Researcher: The target is the acyl-coenzyme A thioesterase THEM4 from Nitrospirota, possibly just one domain of it: MKLEDDNYCFACGKNNPCGLKLSFKYLNGKLTTEFIPHKIYQGYKDITHGGIITTILDEVMIQAAIAEGMTPVTAEISVRFKNPLLTNKKVIAEAEIIKRGSRLIEAQSRLLNSSDGTVIAEASAKLIPSK

The starting design is an antibody Fv: VH: EVQLVESGGGLVQPGGSLRLSCAASGFTFDRYDDHWVRQAPGKGLEWVASINVNFEYISYADSVKGRFTISADTSKNTAYLQMNSLRAEDTAVYYCARRPLGGGDPPSGSTLLYWGQGTLVTVSS VL: DIQMTQSPSSLSASVGDRVTITCRASQSIDDFLAWYQQKPGSAPSLLIYSASSLQSGVPSRFSGSRSGTDFTLTISSLQPEDFATYYCQQYLGPGPFTFGQGTKVEIK

Backbone model:
């Protein structure tokens, strides 16, 4: 199956009206993205949905691999939630590639409260190159 | 139909400056990075610098770090190499090249697939 | 930085010969290795990517292989148009990208 990008990705797609529209840049050797979780992304009242957090953590790892010229598909992601994230609090996600293999890519990411550096969540992933 | 065209090469004295341009046309994919690769007369290829505007990522070879600046203007589909404090060892043909990123056609991982014709920079007294 | 040691620096061969060119990486680069052909007066062109994948439009007489950190470009039956200089390049990670010094193939 041929994998194509039509800019409708929920996480980073420019054409998805309901998407997060994440954009990414390198800072200190790690790929980063910023996000403000508006109330529409809440789970319980005023708490950002864990699935949104997971989406951000997964996408920043995927984009880190893409930036290095890889063709990643997530095969496994593990997320550890450390602190709740209130809605409307700016966060920074960062990712790095830990293992660069032609058959397996390993990456890590974390989500930080931008104001004080509190770790909201951490993730690791096994990514598989697509053909 | 895709094309990369370098310009701006010429003769310059040591310590001088030049700005190279790489004009792109006909490309249909929007995820890529652009590279400068140089080749001194009779010598091999040397990677110089790369830029990815979308990820805001720039990288330089140690031999040019601090002297050369890579940039891009996506509205003009053009990448640039500003070369300052030029030395005799910077004499080379300078190629621009484009690496597609992401899936599709061409496939990801095909590295420096598209090349320009090169522009000659000569640094001599 | 990852050093690429390419050998031989030059060779002469006849049309129809099997030609082998090698590159050794100073550390593991997995399959992130490309081969380029450069003819006199022209820009390089991509032959092989991912160590063994043939670029579209490249004749099937070209092939690439890997054993650990050693990489090989093979031309199974040399043709007159294969007179050129060949370069390997590692492209592991976001850079720098390191080229081998080149192998000039001369046709007898």
């Amino acid at each position: 199956m041929k994998l194509e990008d039509d800019n409708y990705c929920f996480a980073c797609g420019k054409n998805n009206p309901c998407g997060l529209k994440l954009s990414f840049k390198y800072l200190n050797g790690k790929l980063t993205t910023e996000f403000i979780p508006h109330k529409i992304y809440q789970g319980y009242k005023d708490i950002t949905h864990g699935g949104i957090i997971t989406t951000i953590l997964d996408e920043v790892m995927i984009q880190a691999a893409i930036a290095e010229g890889m063709t990643p598909v997530t095969a496994e992601i593990s997320v550890r939630f450390k602190n709740p994230l209130l809605t409307n609090k700016k966060v920074i996600a960062e990712a790095e590639i830990i293992k660069r293999g032609s058959r397996l890519i390993e990456a890590q990411s974390r989500l930080l409260n931008s104001s004080d550096g509190t770790v909201i969540a951490e993730a690791s992933a096994k990514l598989i190159p697509s053909k | 139909e895709v094309q990369l065209v370098e310009s701006g090469g010429g003769l310059v004295q040591p310590g001088g400056s030049l700005r190279l341009s790489c004009a792109a046309s006909g490309f249909t994919f929007d995820r890529y990075d652009d590279h400068w690769v140089r080749q001194a007369p009779g010598k091999g290829l040397e990677w110089v610098a790369s830029i990815n505007v979308n990820f805001e990522y720039i990288s330089y070879a140690d031999s040019v770090k601090g002297r050369f600046t890579i940039s891009a203007d996506t509205s003009k589909n053009t990448a640039y190499l500003q070369m300052n404090s030029l030395r005799a060892e910077d004499t080379a043909v300078y190629y621009c090249a484009r690496r597609p990123l992401g899936g599709g056609d061409p496939p990801s991982g095909s590295t420096l697939l598209y090349w320009g014709q090169g522009t000659l920079v000569t640094v001599s007294s | 930085d990852i050093q690429m040691t390419q050998s031989p620096s030059s060779l002469s061969a006849s049309v129809g010969d099997r030609v082998t060119i090698t590159c050794r990486a100073s550390q593991s680069i997995d399959d992130f290795l490309a081969w380029y052909q450069q003819k006199p007066g022209s820009a390089p062109s991509l032959l092989i990517y991912s160590a063994s994948s043939l670029q579209s439009g490249v004749p099937s007489r070209f092939s690439g292989s890997r054993s650990g950190t050693d990489f090989t470009l093979t031309i199974s039956s040399l043709q007159p148009e294969d007179f050129a200089t060949y370069y390997c390049q590692q492209y592991l990670g976001p850079g720098p990208f390191t080229f081998g010094q080149g192998t000039k193939v001369e046709i007898k």

How does it sit?

Modeller: Binder residues are marked VH or VL and numbered sequentially along each chain, and unmarked residues are the target's. In CDR-H2, VH Phe55 lies against Phe24, Tyr26, Leu31 and Ala67, and hydrogen bonds to Tyr26 backbone to backbone. CDR-H3 reaches Met70, CDR-L1 meets the Gly101–Ser102 loop, and CDR-L3 touches Glu68 and Arg100. All structures and effects on binding here come from computation, not experiment.

Researcher: VL Phe32 rests on Met70 and Gly101. Would predicted binding be better or worse after VL Phe32→Trp?

Modeller: Worse, apparently. No reliable pose emerges, so the contacts offer no explanation.

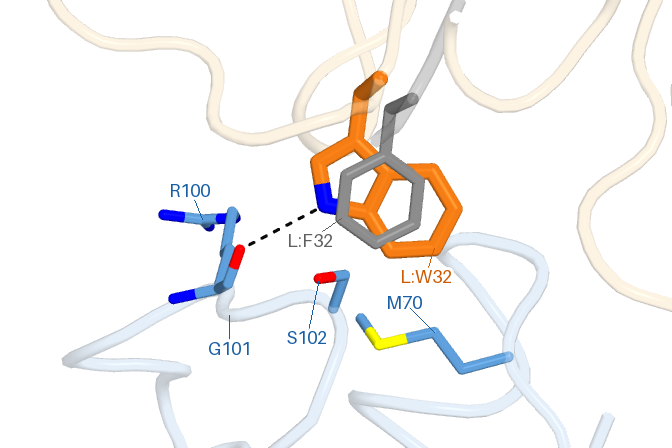
VL Phe32→Trp beside Met70, Arg100, Gly101 and Ser102, with the old side chain gray, the new one orange and target residues blue. Throughout, dashed lines are the polar contacts of just the one model drawn; a bond that most other predictions lack is treated as absent in the text.

Researcher: VH Arg31 grazes Asp5 and Ile66. If the binder carried VH Arg31→Tyr, would modelled binding get stronger?

Modeller: No, it would weaken greatly, and the pose becomes uncertain. Perhaps this spot suits a flexible, positive side chain better than a rigid ring.

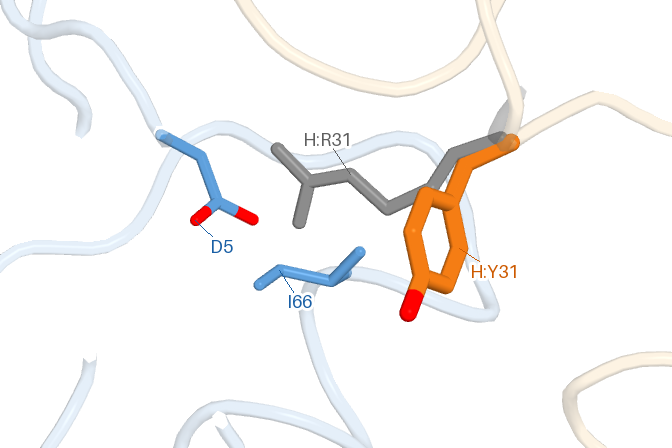
VH Arg31→Tyr near Asp5 and Ile66, with the variant laid onto the earlier pose.

Researcher: VL Gly93 only brushes Glu68 and Arg100. Does the VL Gly93→Leu variant hold on more tightly?

Modeller: Seemingly not; its predicted grip loosens sharply, with no dependable pose. CDR-L3 may need glycine's small size or backbone freedom.

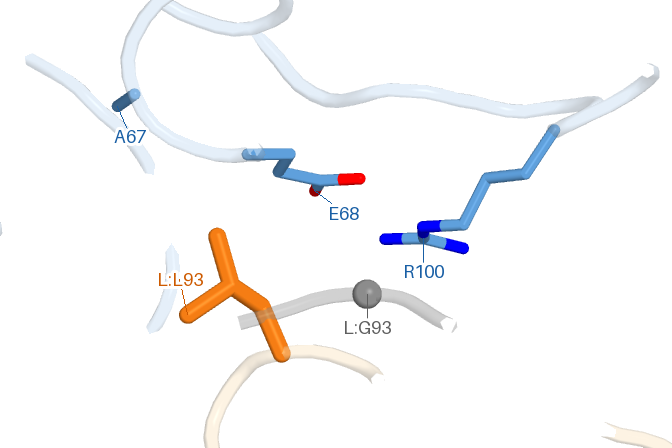
VL Gly93→Leu with Ala67, Glu68 and Arg100.

Researcher: VH Tyr57 leans on Tyr26, and VL Pro94 on Glu68. Are VH Tyr57→Ser and VL Pro94→Ala together likely to make the binder stickier?

Modeller: No, it is predicted to be far less sticky, and its placement is unclear. Both replacements remove packing surface, but their effects cannot be separated.

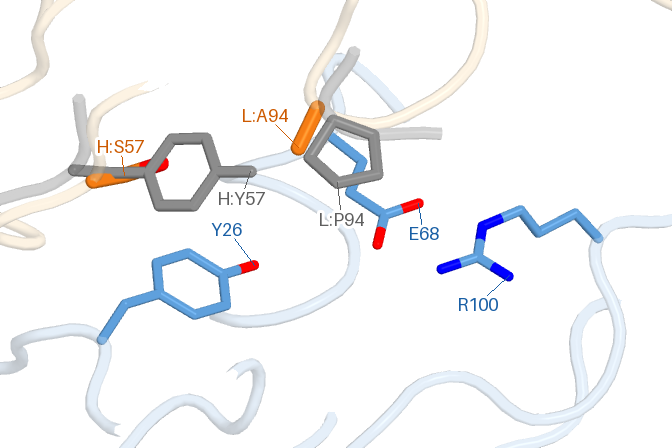
VH Tyr57→Ser and VL Pro94→Ala with Tyr26, Glu68 and Arg100.

Researcher: VL Leu92 lies against Arg100. Would binding be better or worse after VL Leu92→Arg?

Modeller: Much worse, by prediction, with no trustworthy pose. A charged group may be a poor substitute for leucine's nonpolar contact, especially facing another arginine.

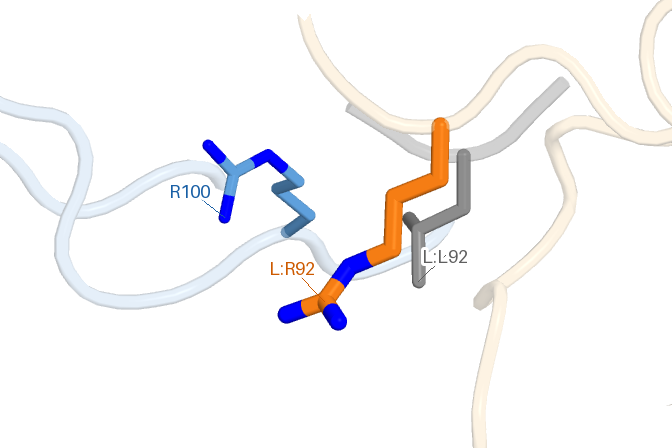
VL Leu92→Arg beside Arg100.

Researcher: If the binder carried VL Pro94→Leu alone, at that Glu68 contact, would binding get stronger?

Modeller: Yes, it is predicted to get much stronger. Leucine keeps Glu68 and also reaches Tyr26, probably extending the nonpolar patch that CDR-H2 covers. This variant becomes the current lead.

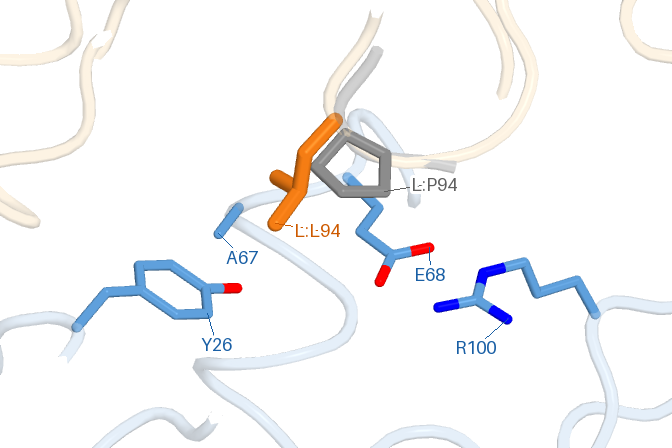
VL Pro94→Leu with Tyr26, Ala67, Glu68 and Arg100.

Researcher: In the current lead, VL Phe32 touches Met70 and Arg100. Does a VL Phe32→Trp variant of this design hold on more tightly?

Modeller: Seemingly yes, in the model, and it becomes the current lead. Tryptophan covers Gly69, Gly101 and Ser102 and hydrogen bonds to the Arg100 backbone, which phenylalanine's ring cannot do. VH Asp105 gains a salt bridge to Lys2, while VH Asp30 loses one to Lys14. Since this replacement hurt the starting design, VL Leu94 may settle the binder where the larger ring fits.

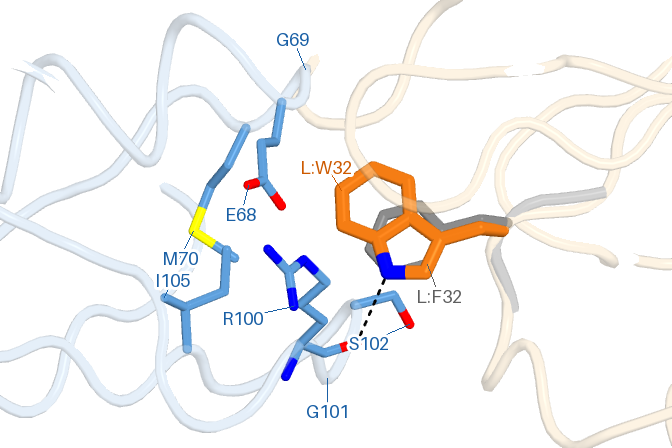
VL Phe32→Trp amid Glu68, Gly69, Met70, Arg100, Gly101, Ser102 and Ile105.

Researcher: VH Phe55 now contacts Phe24, Tyr26, Leu31, Gln63, Ile66 and Ala67. Is VH Phe55→Gln likely to make the binder stickier?

Modeller: No, far less sticky is the prediction. Glutamine preserves the backbone bond to Tyr26 but loses Gln63 and Ile66. This largely hydrophobic pocket seems to need a ring to fill it.

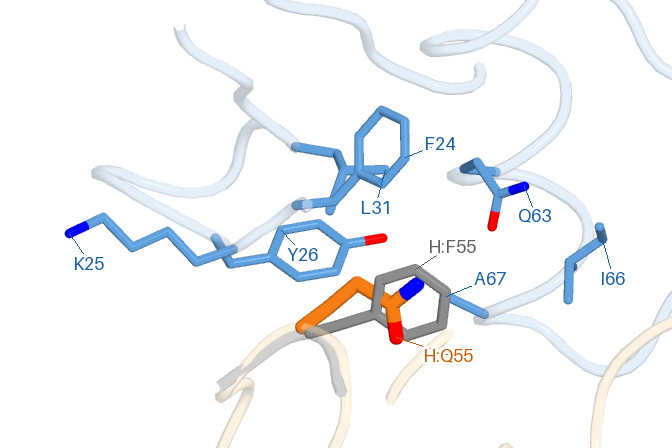
VH Phe55→Gln among Phe24, Lys25, Tyr26, Leu31, Gln63, Ile66 and Ala67.

Researcher: VL Leu92 still rests on Arg100. Would predicted binding be better or worse after VL Leu92→Glu?

Modeller: Far worse, although glutamate forms a salt bridge with Arg100. With both charges faring badly, nonpolar packing on the arginine probably matters more than pairing with it.

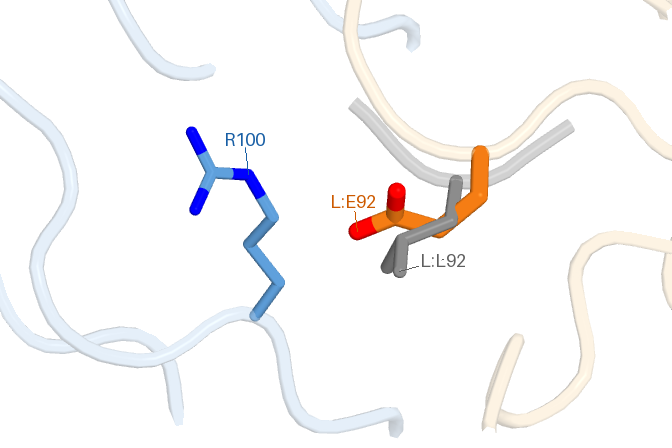
VL Leu92→Glu beside Arg100.

Researcher: VH Glu56 touches Lys25, while VL Asp31 hydrogen bonds to Ser102 and forms a salt bridge with Arg103. With VH Glu56→Gln and VL Asp31→Asn, would binding get stronger?

Modeller: No, it is expected to weaken greatly. Neither amide keeps a steady contact, the pose shifts, and VH Arg31 loses a hydrogen bond to Gln63. Removing negative charges near basic residues is a plausible cause, though neither replacement can be blamed individually.

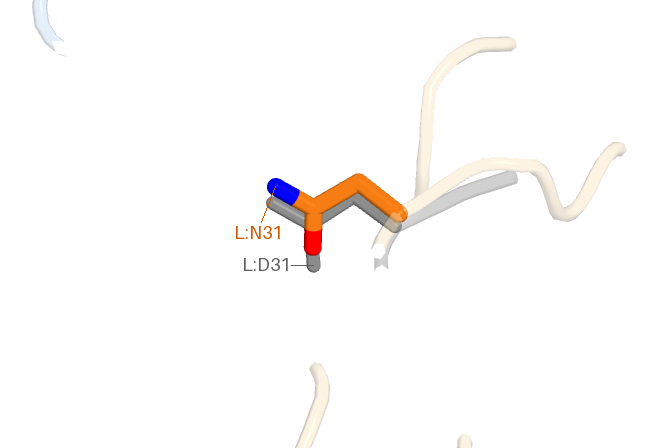
VL Asp31→Asn, with the old binder laid onto the new pose and no target residue close enough to draw.

Researcher: VL Trp32 covers Gly69, Gly101 and Ser102 and bonds to the Arg100 backbone. Does the VL Trp32→Gln variant hold on more tightly?

Modeller: Seemingly not; its modelled grip loosens. Glutamine touches only Arg100. VL Asp30 and VL Asp31 gain bonds to that residue's backbone, and VH Arg99 to Glu68's, but VL Asp30 leaves Gly101 and Ser102, and VH Ser108 loses its backbone bond with Thr71. The new bonds apparently cannot replace the broad ring.

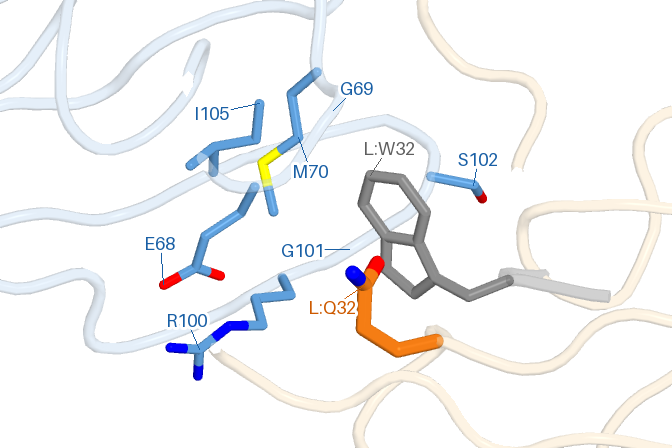
VL Trp32→Gln amid Glu68, Gly69, Met70, Arg100, Gly101, Ser102 and Ile105.

Researcher: VH Tyr57 still leans on Tyr26. Is VH Tyr57→Val likely to make the binder stickier?

Modeller: No, predicted binding is about unchanged. Valine also contacts Tyr26, so modest nonpolar bulk may suffice. The current lead keeps tyrosine.

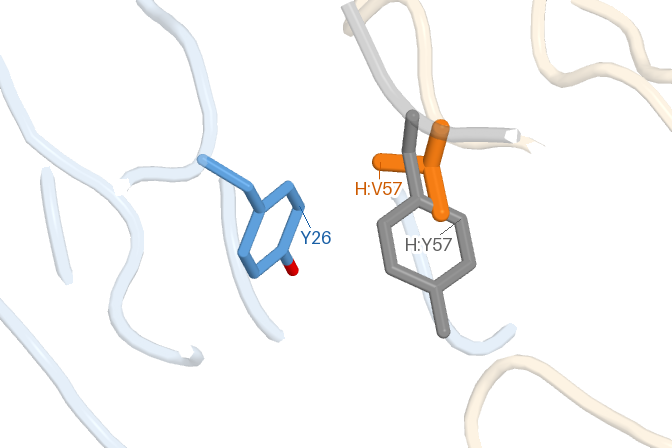
VH Tyr57→Val beside Tyr26.

Researcher: VH Asp105 lies against Lys2 and forms a salt bridge with it. Would binding be better or worse after VH Asp105→Tyr?

Modeller: Worse, the prediction says. Tyrosine touches Lys2 and hydrogen bonds to Glu4, but the salt bridge goes. VH Ser108 also lets go of Thr71, and VH Gly109 loses its bond to Gly69, suggesting that CDR-H3 is displaced.

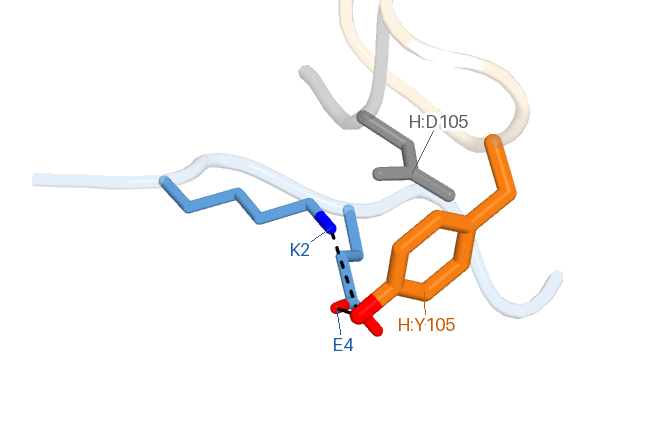
VH Asp105→Tyr with Lys2 and Glu4.

Researcher: VH Gly109 bonds to Gly69 backbone to backbone. If the binder carried VH Gly109→Asp, would modelled binding get stronger?

Modeller: No, it would weaken greatly. Aspartate merely skims Gly69, Thr71 and Lys131, and the VH Asp105 salt bridge and the bond from VH Ser108 to Thr71 disappear. So close an approach probably leaves no room for a side chain.

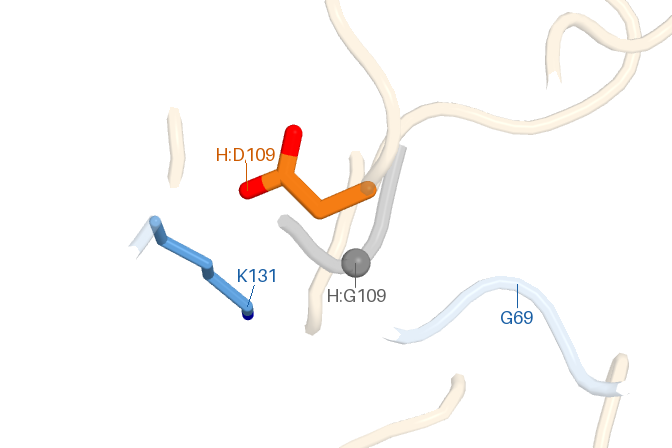
VH Gly109→Asp with Gly69 and Lys131.

Researcher: VH Gly104 makes a backbone bond with Leu3, while VL Asp30 touches Gly101 and bonds to the Ser102 backbone. Does the variant with VH Gly104→His and VL Asp30→Asn hold on more tightly?

Modeller: Seemingly not; its computed grip loosens. Histidine only brushes Leu3 and Asp5, asparagine switches to the Arg100 backbone, and VH Ser108 loses its Thr71 bond. Either replacement could be disturbing the fit.

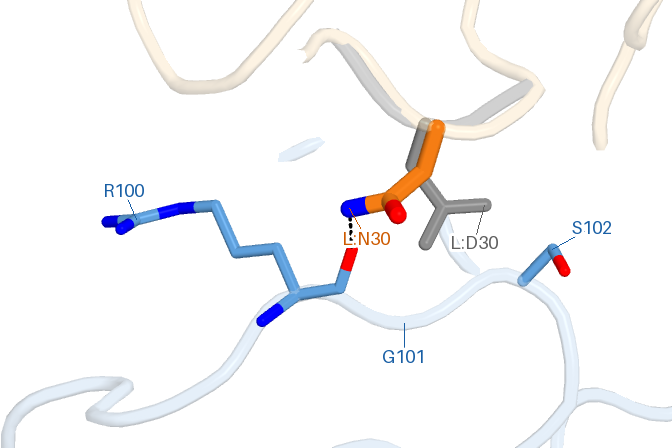
VL Asp30→Asn with Arg100, Gly101 and Ser102.

Researcher: VH Arg31 hydrogen bonds to Gln63, and VH Phe55 fills the pocket beside it. Are VH Arg31→Lys and VH Phe55→Tyr likely to make the binder stickier?

Modeller: Yes, they are predicted to, and both are kept. Lysine retains the Gln63 bond, while tyrosine preserves the pocket contacts and adds its own bond to Gln63. That addition may help, but the replacements share the credit.

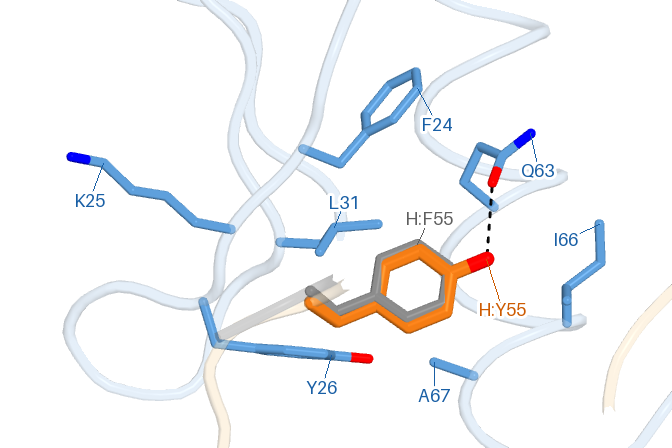
VH Phe55→Tyr among Phe24, Lys25, Tyr26, Leu31, Gln63, Ile66 and Ala67.

Researcher: Which design is best overall?

Modeller: This last variant, combining VH Lys31, VH Tyr55, VL Trp32 and VL Leu94. Its interface is confidently modelled, and its predicted binding is far better than at the start.

Its sequence is: VH: EVQLVESGGGLVQPGGSLRLSCAASGFTFDKYDDHWVRQAPGKGLEWVASINVNYEYISYADSVKGRFTISADTSKNTAYLQMNSLRAEDTAVYYCARRPLGGGDPPSGSTLLYWGQGTLVTVSS VL: DIQMTQSPSSLSASVGDRVTITCRASQSIDDWLAWYQQKPGSAPSLLIYSASSLQSGVPSRFSGSRSGTDFTLTISSLQPEDFATYYCQQYLGLGPFTFGQGTKVEIK

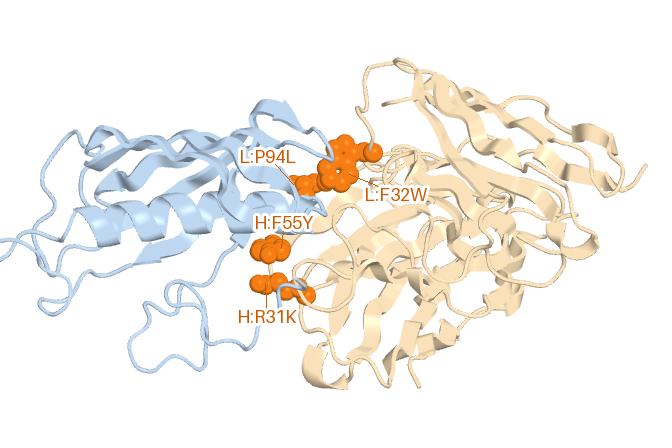
The whole final complex, with the target pale blue, the binder pale orange and side chains that differ from the start as orange spheres.

Researcher: What does this target want from a binder?

Modeller: The predictions favor an aromatic ring at VH 55 in the Phe24–Tyr26–Leu31 pocket, with a flexible, positive VH 31 near Gln63. They favor leucine at VL 94 against Tyr26, Ala67 and Glu68 and, with that in place, tryptophan at VL 32 and leucine at VL 92 around Arg100. VH 57 accepts tyrosine or valine.

They also favor aspartate at VH 105 facing Lys2 and, less certainly because those replacements came in pairs, acids at VH 56, VL 30 and VL 31, and glycine at VH 104. Avoid charge at VL 92, adding side chains at VL Gly93 or VH Gly109, trading the rings at VH 55 and VL 32 for glutamine, and pulling VH Ser108 away from Thr71.